# Mutating a minibinder against a bacterial polyketide cyclase/dehydrase

The target is a bacterial polyketide cyclase/dehydrase, or possibly one domain of it. The site is a largely hydrophobic helical surface, bordered by loops and some charged side chains.

Target sequence: MKSYHFITNWELEASCAEVYKILKASDDLPRWWPSVYLKVKTIENGGENGLGKTIELYTKGWLPYTLRWQSRVTEVHPDDHSGFSLEALGDFVGRGIWTFTQEGPMCKIVYDWKIEAEKPLLKYLSFLFKPIFSANHHWAMRKGLESLKLELRRVRGESDVPAPPPPTFT

The starting minibinder, 74 residues long: MIIKKYKGNFKDPKIIKELKEVRDALKKAMNSEPPVYPLDDGEPDLYEELKKKGIRYLVDVDDNGNVEIEIEID

Predicted complex (target, then binder):
């Protein structure tokens, strides 16, 4: 079983509270981040502050290669909005850690994504395809930042915000 | 420049389907201009990312699950 470990650094002019609210609202992902999140279905509602919320995800990157997996919120920081964590099961097995740090007007975002891929191509031929799937992940995260910036403008009440990047090969 | 070559045969239809999807996506990337998105600051698509890293893929797969993959790395 082959593992992937990605560290993504984003920054944007926002409060960490704004970022926390947008990223934690997982049911909205297909609306504001449609390039990656094709479908989201809640399997289990979370308890206090969304802890334990479990969703089923149908996702892709740039490639038409799709993945079906579940995300469960395992850690939340609702008082200071410093981040939240999730575990993954299905085509991905592992965990993701979102960390938010306020530096003046900027929210610095770190996403630490460590997984083993269970989908056959990623599992059995990863030694050949790891570079292309890594590039695929980086593309997905770049579209995520672009989409988050647009969603922030919408949440702030701006009119005429452009549509987010669509999924490829639709 | 490093060339890696792989030949294989797969019977699992899911693997064959995935290989065909990657083959077709790579062909589209190599033969297409990148799509333009709102607020896109010229961020490269997948093909440009691979080209930037000096990585080129040639993937061929038939209906019987015979696969040939060639990877060139600068």
């Amino acid at each position: 079983m082959k593992s992937y470990h990605f560290i993504t650094n984003w920054e944007l002019e926002a409060s960490c509270a704004e970022v926390y609210k947008i990223l934690k609202a997982s049911d909205d992902l297909p609306r504001w981040w449609p390039s990656v999140y094709l479908k989201v279905k809640t399997i289990e509602n979370g308890g206090e502050n969304g802890l334990g919320k479990t969703i089923e995800l149908y996702t892709k990157g740039w490639l038409p290669y799709t993945l079906r997996w579940q995300s469960r919120v395992t850690e939340v920081h609702p008082d200071d909005h410093s981040g939240f964590s999730l575990e993954a099961l299905g085509d991905f097995v592992g965990r993701g850690i979102w960390t938010f740090t306020q530096e003046g007007p900027m929210c610095k975002i770190v996403y630490d994504w460590k997984i083993e891929a269970e989908k056959p191509l990623l599992k059995y031929l990863s030694f050949l395809f790891k570079p292309i799937f890594s590039a695929n992940h980086h593309w997905a995260m770049r579209k995520g930042l672009e989409s988050l910036k647009l969603e922030l403008r919408r949440v702030r009440g701006e009119s005429d915000v452009p549509a987010p990047p669509p999924p490829t090969f639709t | 420049m490093i060339i890696k070559k792989y030949k294989g045969n797969f019977k699992d239809p899911k693997i064959i389907k995935e290989l065909k999807e990657v083959r077709d996506a790579l062909k589209k990337a190599m033969n297409s201009e990148p799509p333009v998105y709102p607020l896109d600051d010229g961020e490269p698509d997948l093909y440009e990312e691979l080209k930037k890293k000096g990585i080129r893929y040639l993937v061929d797969v038939d209906d019987n699950g015979n696969v040939e993959i060639e990877i060139e790395i600068d």

All structures and changes in binding described here come from computation, not experiment. Each round mutates the best design so far and is compared with it.

## The helices, sheet and connecting loop

Round 1 changes binder Leu19 to Phe, Pro44 to Tyr and Tyr57 to Thr, and computed binding goes down. Leu19, in helix 1, originally touches target Leu121 and Phe129, while loop residue Pro44 only grazes the target. Tyr57, on strand 2, hydrogen-bonds to the target's Leu128 backbone, which threonine is probably too short to reach. The variant has no reliable pose, so its contacts are unknown.

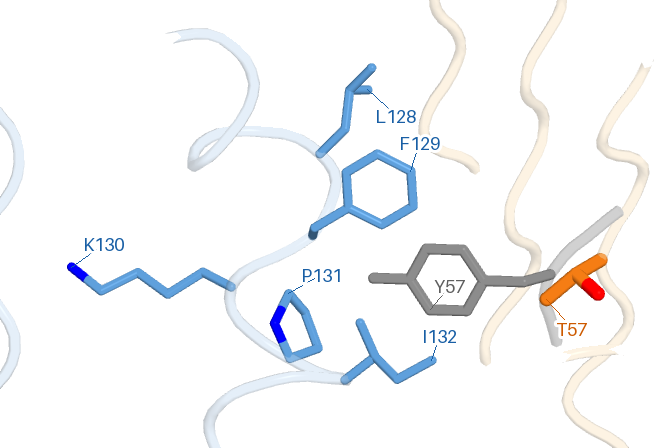
Tyr57 to Thr, overlaid on the earlier pose near target Leu128, Phe129 and Ile132, with the old side chain gray, the new one orange and the target's residues blue. The close-ups each come from a single predicted structure, whose polar contacts are dashed; only those that persist from model to model count as bonds in the text.

In round 2, Tyr37 to Lys, Asp40 to Ile and Lys53 to His lower predicted affinity. Lys53, in helix 2, hardly meets the target, but in the loop Tyr37 lies against target Trp139 and Lys143, and Asp40 pairs with that lysine. The added loop charge may repel Lys143, though no dependable pose confirms this.

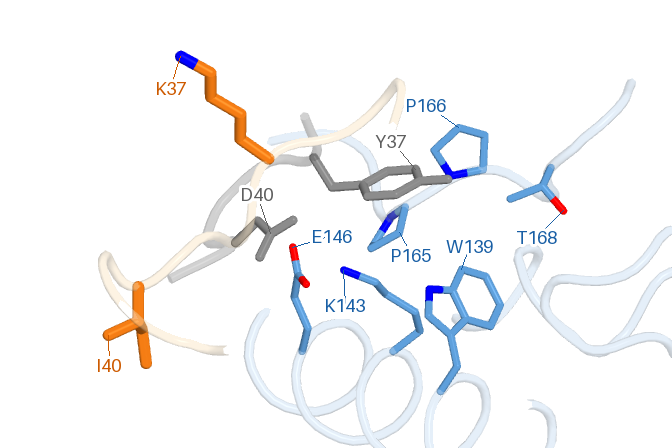
Tyr37 to Lys and Asp40 to Ile, overlaid on the earlier pose near target Trp139, Lys143 and Glu146.

Round 3 combines Glu18 to Trp, Glu49 to Tyr and Ile71 to Val, and scores below the start. The glutamates, in helices 1 and 2, form salt bridges with target Lys119 and Arg142 respectively, which neutral rings cannot replace. Valine also shortens a strand 3 side chain touching target Leu128. The variant's placement is uncertain.

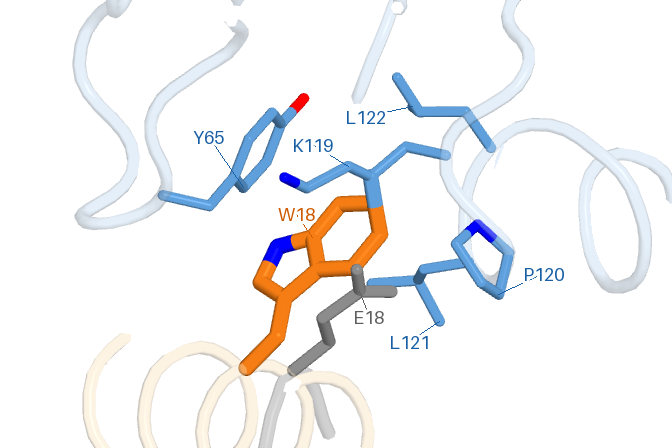
Glu18 to Trp beside target Tyr65, Lys119 and Leu121.

With Leu26 to Ala alone, round 4 is predicted to bind more weakly. This helix 1 leucine rests on target Ile132. No trustworthy pose emerges, but alanine plausibly leaves a hydrophobic gap.

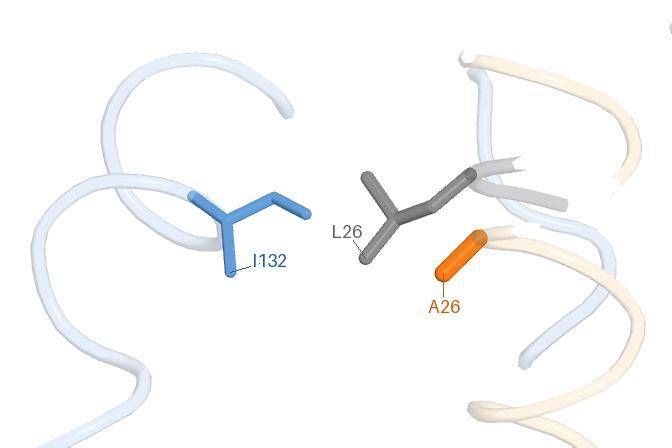
Leu26 to Ala beside target Ile132.

Round 5 tries Glu18 to Lys, Glu49 to Asp and Tyr57 to Val; predicted affinity falls. The mutations reverse the charge facing target Lys119, shorten the acid reaching target Arg142 and remove the tyrosine's hydroxyl. Without a settled pose, any could be responsible.

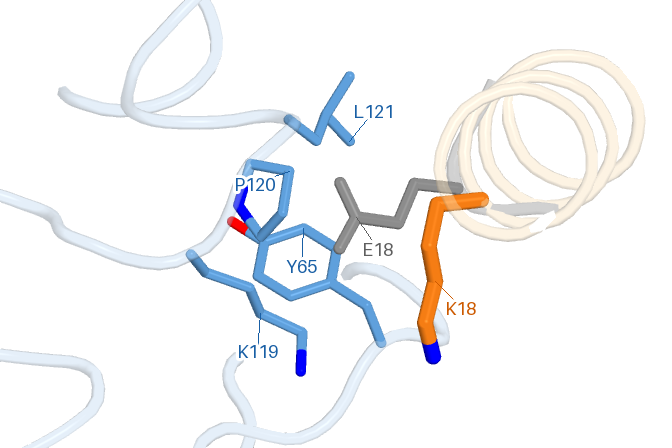
Glu18 to Lys near target Tyr65 and Lys119.

Pro44 to Glu, in round 6, sends computed binding down and leaves the pose unresolved. The proline only brushes target Trp139 and Arg142, so contacts explain little; its rigidity may help shape the binder's loop.

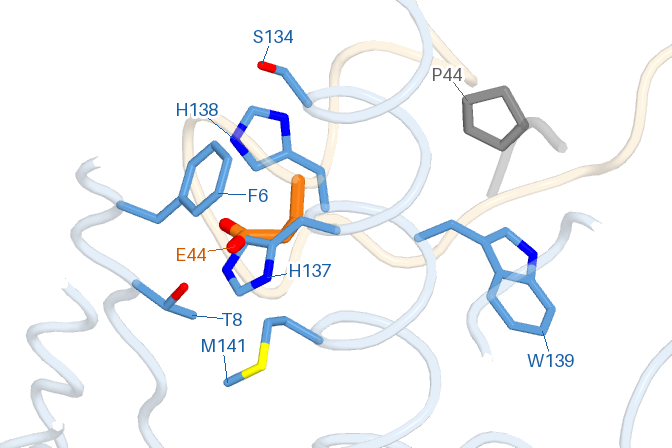
Pro44 to Glu, overlaid on the earlier pose near target His138 and Trp139.

## Around the target's Ile132 and Phe129

Round 7 introduces Ser32 to Asn, Asp40 to Gly and Leu50 to Phe, and predicted affinity rises. Loop position 32 makes no lasting contact either way, and position 50, in helix 2, touches target Ile132 as before. Gly40 gives up the salt bridge to target Lys143 but also removes an acid near target Glu146, which may be a useful trade. All three mutations carry forward.

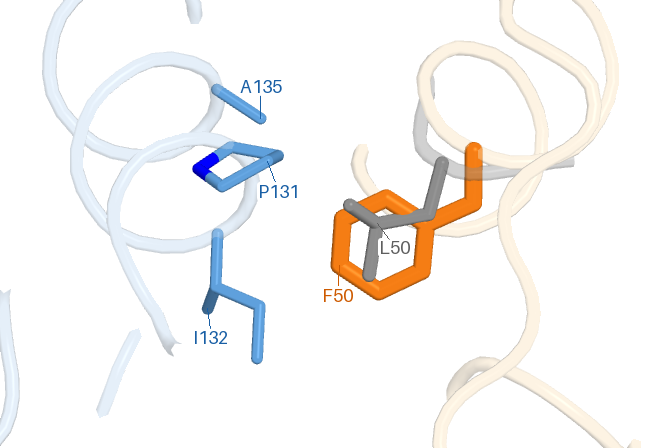
Leu50 to Phe near target Pro131, Ile132 and Ala135.

In round 8, Leu19 to Ser, Val36 to Ala and Val59 to Met score far below the best design so far, with no reliable pose. Serine puts a small polar group where leucine meets target Leu121 and Leu125. Methionine may crowd strand 2 against target Phe129, while loop residue Val36 has little contact to lose.

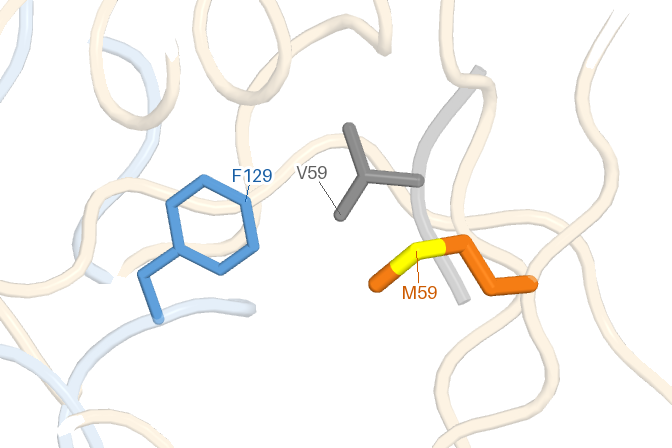
Val59 to Met, overlaid on the earlier pose beside target Phe129.

Round 9 reverts Phe50 to Leu, and computed binding goes up. Leucine touches target Pro131 and Ala135 as well as Ile132, suggesting that it fits better than the rigid ring. Binder Pro44 also gains a backbone hydrogen bond to target Arg142. The reversion is kept, and it implies that round 7's gain comes from Asn32, Gly40 or both.

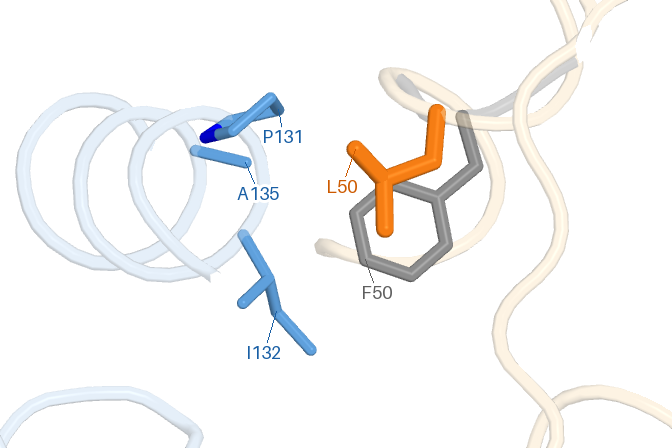
Phe50 to Leu among target Pro131, Ile132 and Ala135.

Phe10 to Leu, Glu43 to Asp and Leu46 to Glu make up round 10, where predicted affinity falls sharply. The loop residues Phe10 and Glu43 contact target Leu125 and Arg142 respectively. Leu46, in helix 2, nestles against target Trp62 and Ala135, where burying a charge would probably be costly. The new arrangement cannot be modelled with confidence.

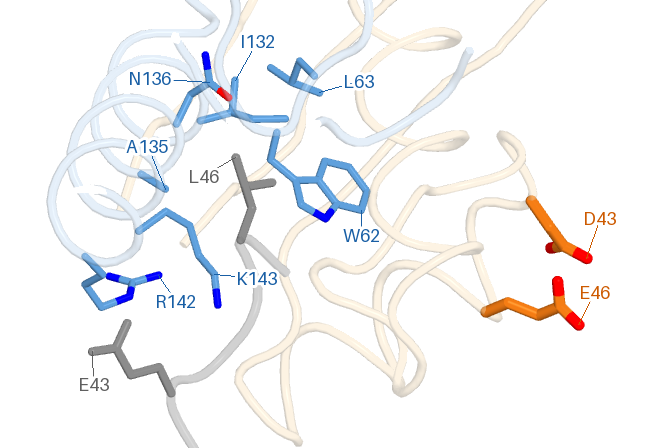
Leu46 to Glu and Glu43 to Asp, overlaid on the earlier pose near target Trp62, Ala135 and Arg142.

Round 11 changes Val22 to Met, Leu26 to Ile and Ala29 to Leu along helix 1, and is predicted to bind more tightly. Val22 touches only target Tyr65, whereas methionine also reaches Leu63, Leu121, Phe129 and Phe133. Ile26 adds target Phe129 to its Ile132 contact, and Leu29 bridges target Trp62 and Ile132. Fuller hydrophobic packing is the likely benefit, though no single mutation can take the credit. All three are retained.

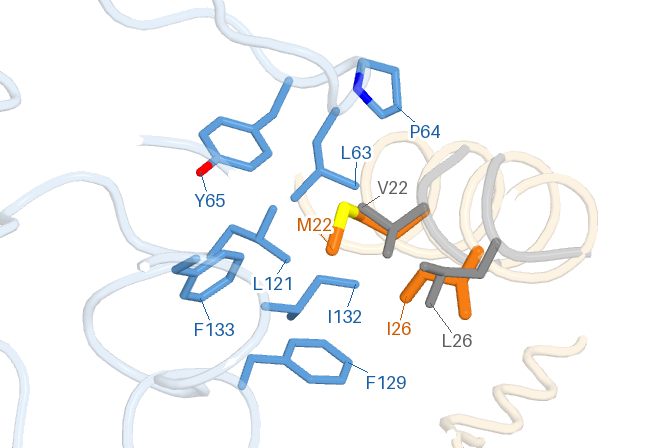
Val22 to Met and Leu26 to Ile near target Leu63, Tyr65, Phe129, Ile132 and Phe133.

## Strand 3 and the helix faces

In round 12, Ile73 to Glu scores below the best design so far. Neither side chain at this strand 3 position holds a target contact, so the interface offers no explanation.

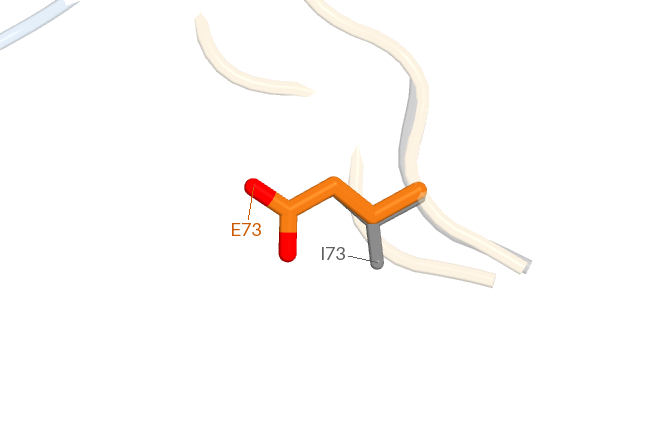
Ile73 to Glu, with no target residue near enough to draw.

Round 13 brings Leu19 to Ala, Leu46 to Phe and Glu49 to Gln, and computed binding goes down steeply. Alanine offers target Leu121 less surface, phenylalanine may crowd target Trp62 and Trp139, and glutamine cannot keep the salt bridge to target Arg142. These remain inferences, since the pose is uncertain.

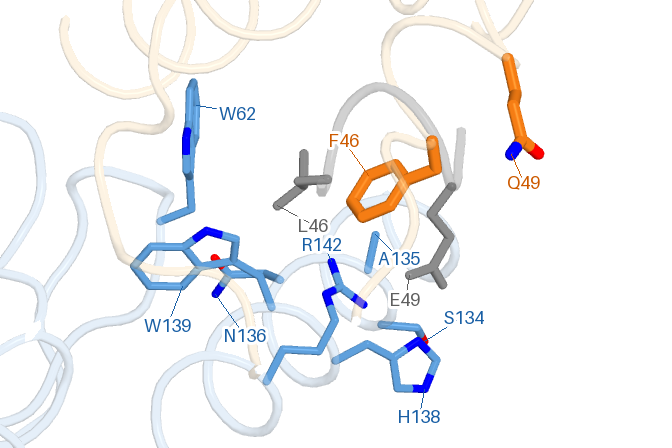
Leu46 to Phe and Glu49 to Gln, overlaid on the earlier pose near target Trp62, Trp139 and Arg142.

With Tyr37 to Ala, Leu46 to Met and Ile69 to Ala in round 14, predicted affinity holds about level. Ala37 loses target Pro166, and Ala69, on strand 3, loses target Leu128 but keeps Phe129. Flexible, nonpolar Met46 preserves leucine's contacts and adds target Asn136. The effects may be small or may cancel, and none is adopted.

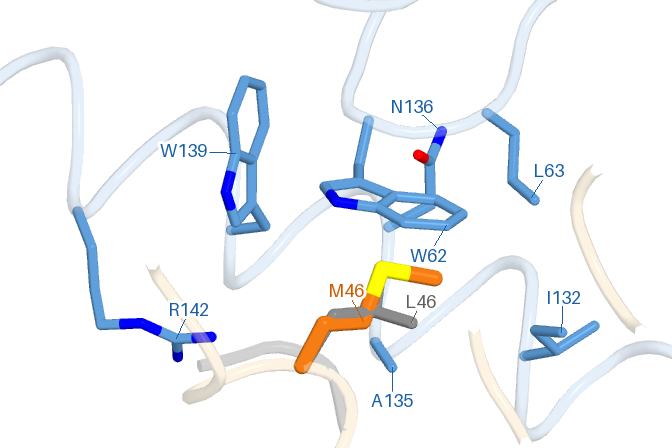
Leu46 to Met among target Trp62, Ala135, Asn136 and Trp139.

Round 15, Met22 to Leu, leaves computed binding essentially unchanged. Leucine keeps target Leu63, Leu121 and Phe129 but misses Tyr65 and Phe133, suggesting that those last two contacts are dispensable. Met22 stays.

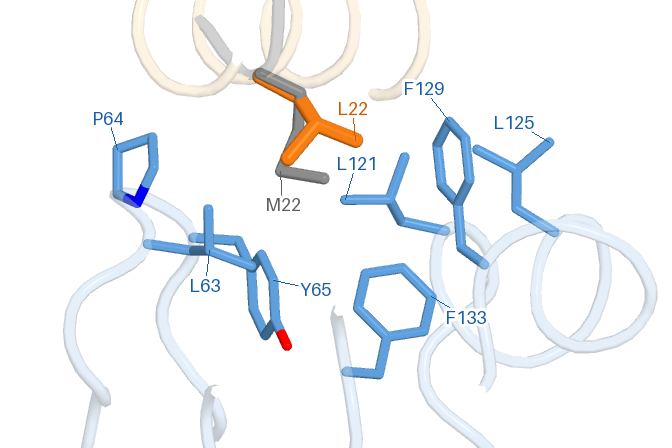
Met22 to Leu near target Leu63, Tyr65, Leu121, Phe129 and Phe133.

Glu49 to Ile, in round 16, lowers predicted affinity. Isoleucine still touches target Ala135 and His138 and adds Trp139, but loses the hydrogen bond to His138 and the salt bridge to Arg142. Extra nonpolar contact apparently cannot repay those losses.

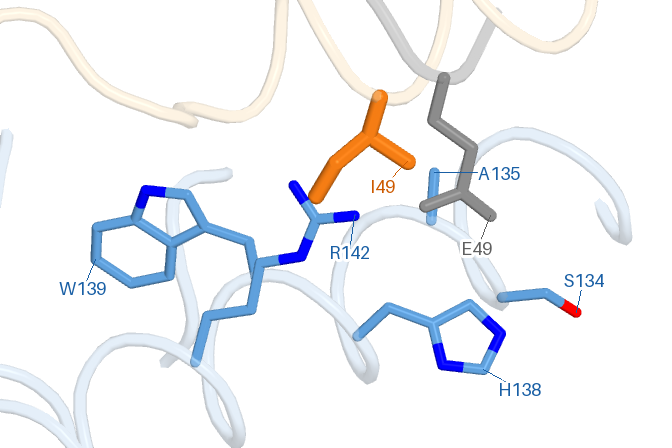
Glu49 to Ile beside target His138, Trp139 and Arg142.

Round 17 makes Tyr6 to Gln, Leu19 to Lys and Ile26 to Val, and is predicted to bind much more weakly. Strand 1 loses the ring lying against target Phe127 and Leu128, a charge replaces the leucine facing target Leu121, and valine offers target Ile132 less bulk. Each could erode hydrophobic packing, but no firm pose shows how.

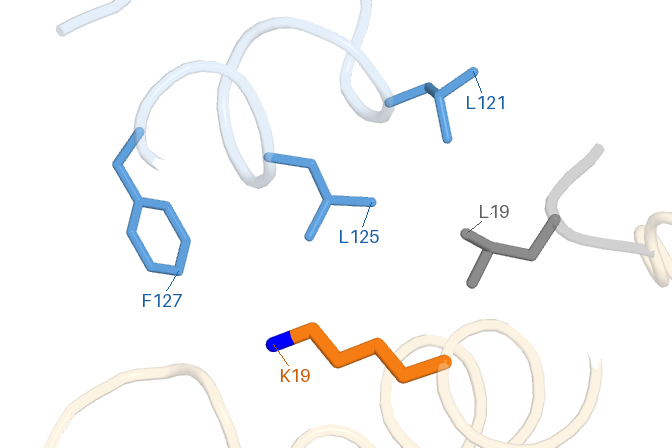
Leu19 to Lys, overlaid on the earlier pose near target Leu121, Leu125 and Phe127.

In round 18, Ile15 to Val, Leu19 to Arg and Tyr57 to Leu score far below the best design so far. Valine trims a helix 1 side chain touching target Pro120 and Tyr124. Arginine puts a charge at a nonpolar position, and leucine lacks the hydroxyl for bonding to the target's Leu128 backbone. The pose is again unreliable.

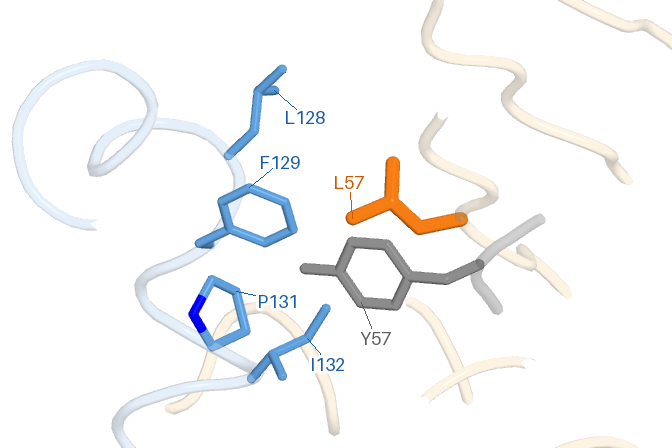
Tyr57 to Leu near target Leu128, Phe129 and Ile132.

## What this target wants from a binder

The best design overall comes from round 11, with a confidently modelled interface and predicted affinity far above the start. It carries Val22 to Met, Leu26 to Ile, Ala29 to Leu, Ser32 to Asn and Asp40 to Gly.

Final sequence: MIIKKYKGNFKDPKIIKELKEMRDAIKKLMNNEPPVYPLGDGEPDLYEELKKKGIRYLVDVDDNGNVEIEIEID

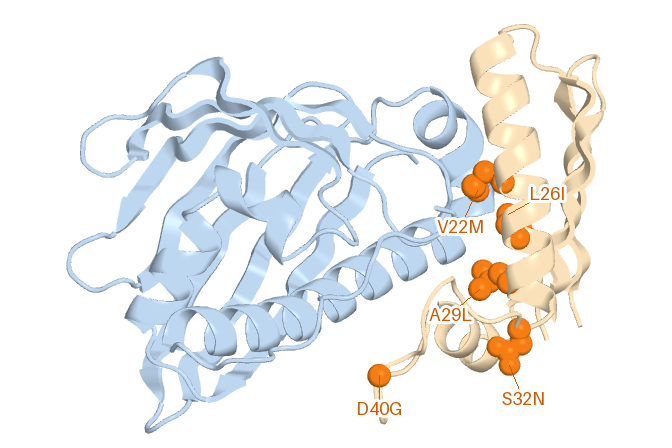
The final complex, with the target pale blue, the binder pale orange and the side chains that differ from the start as orange spheres.

The predictions favor a well-filled hydrophobic face on binder helix 1: Met or Leu at 22, with Ile26 and Leu29, covering target Trp62, Leu63, Leu121, Phe129 and Ile132. On helix 2, they prefer Leu to Phe at 50 and accept Leu or Met at 46. At the edge, they favor Glu49 facing target His138 and Arg142, and a loop that keeps Pro44 and carries Asn32 with Gly40.

Binder Leu19, Tyr57 and Glu18 also look worth keeping, although their replacements lose only in combination with other mutations. The predictions argue against shrinking position 26 to alanine, swapping Glu49 for a hydrophobic residue, or putting an acid at 44 or 73. More tentatively, they discourage polar or charged side chains at 19 and 46, where the target presents mostly nonpolar surface.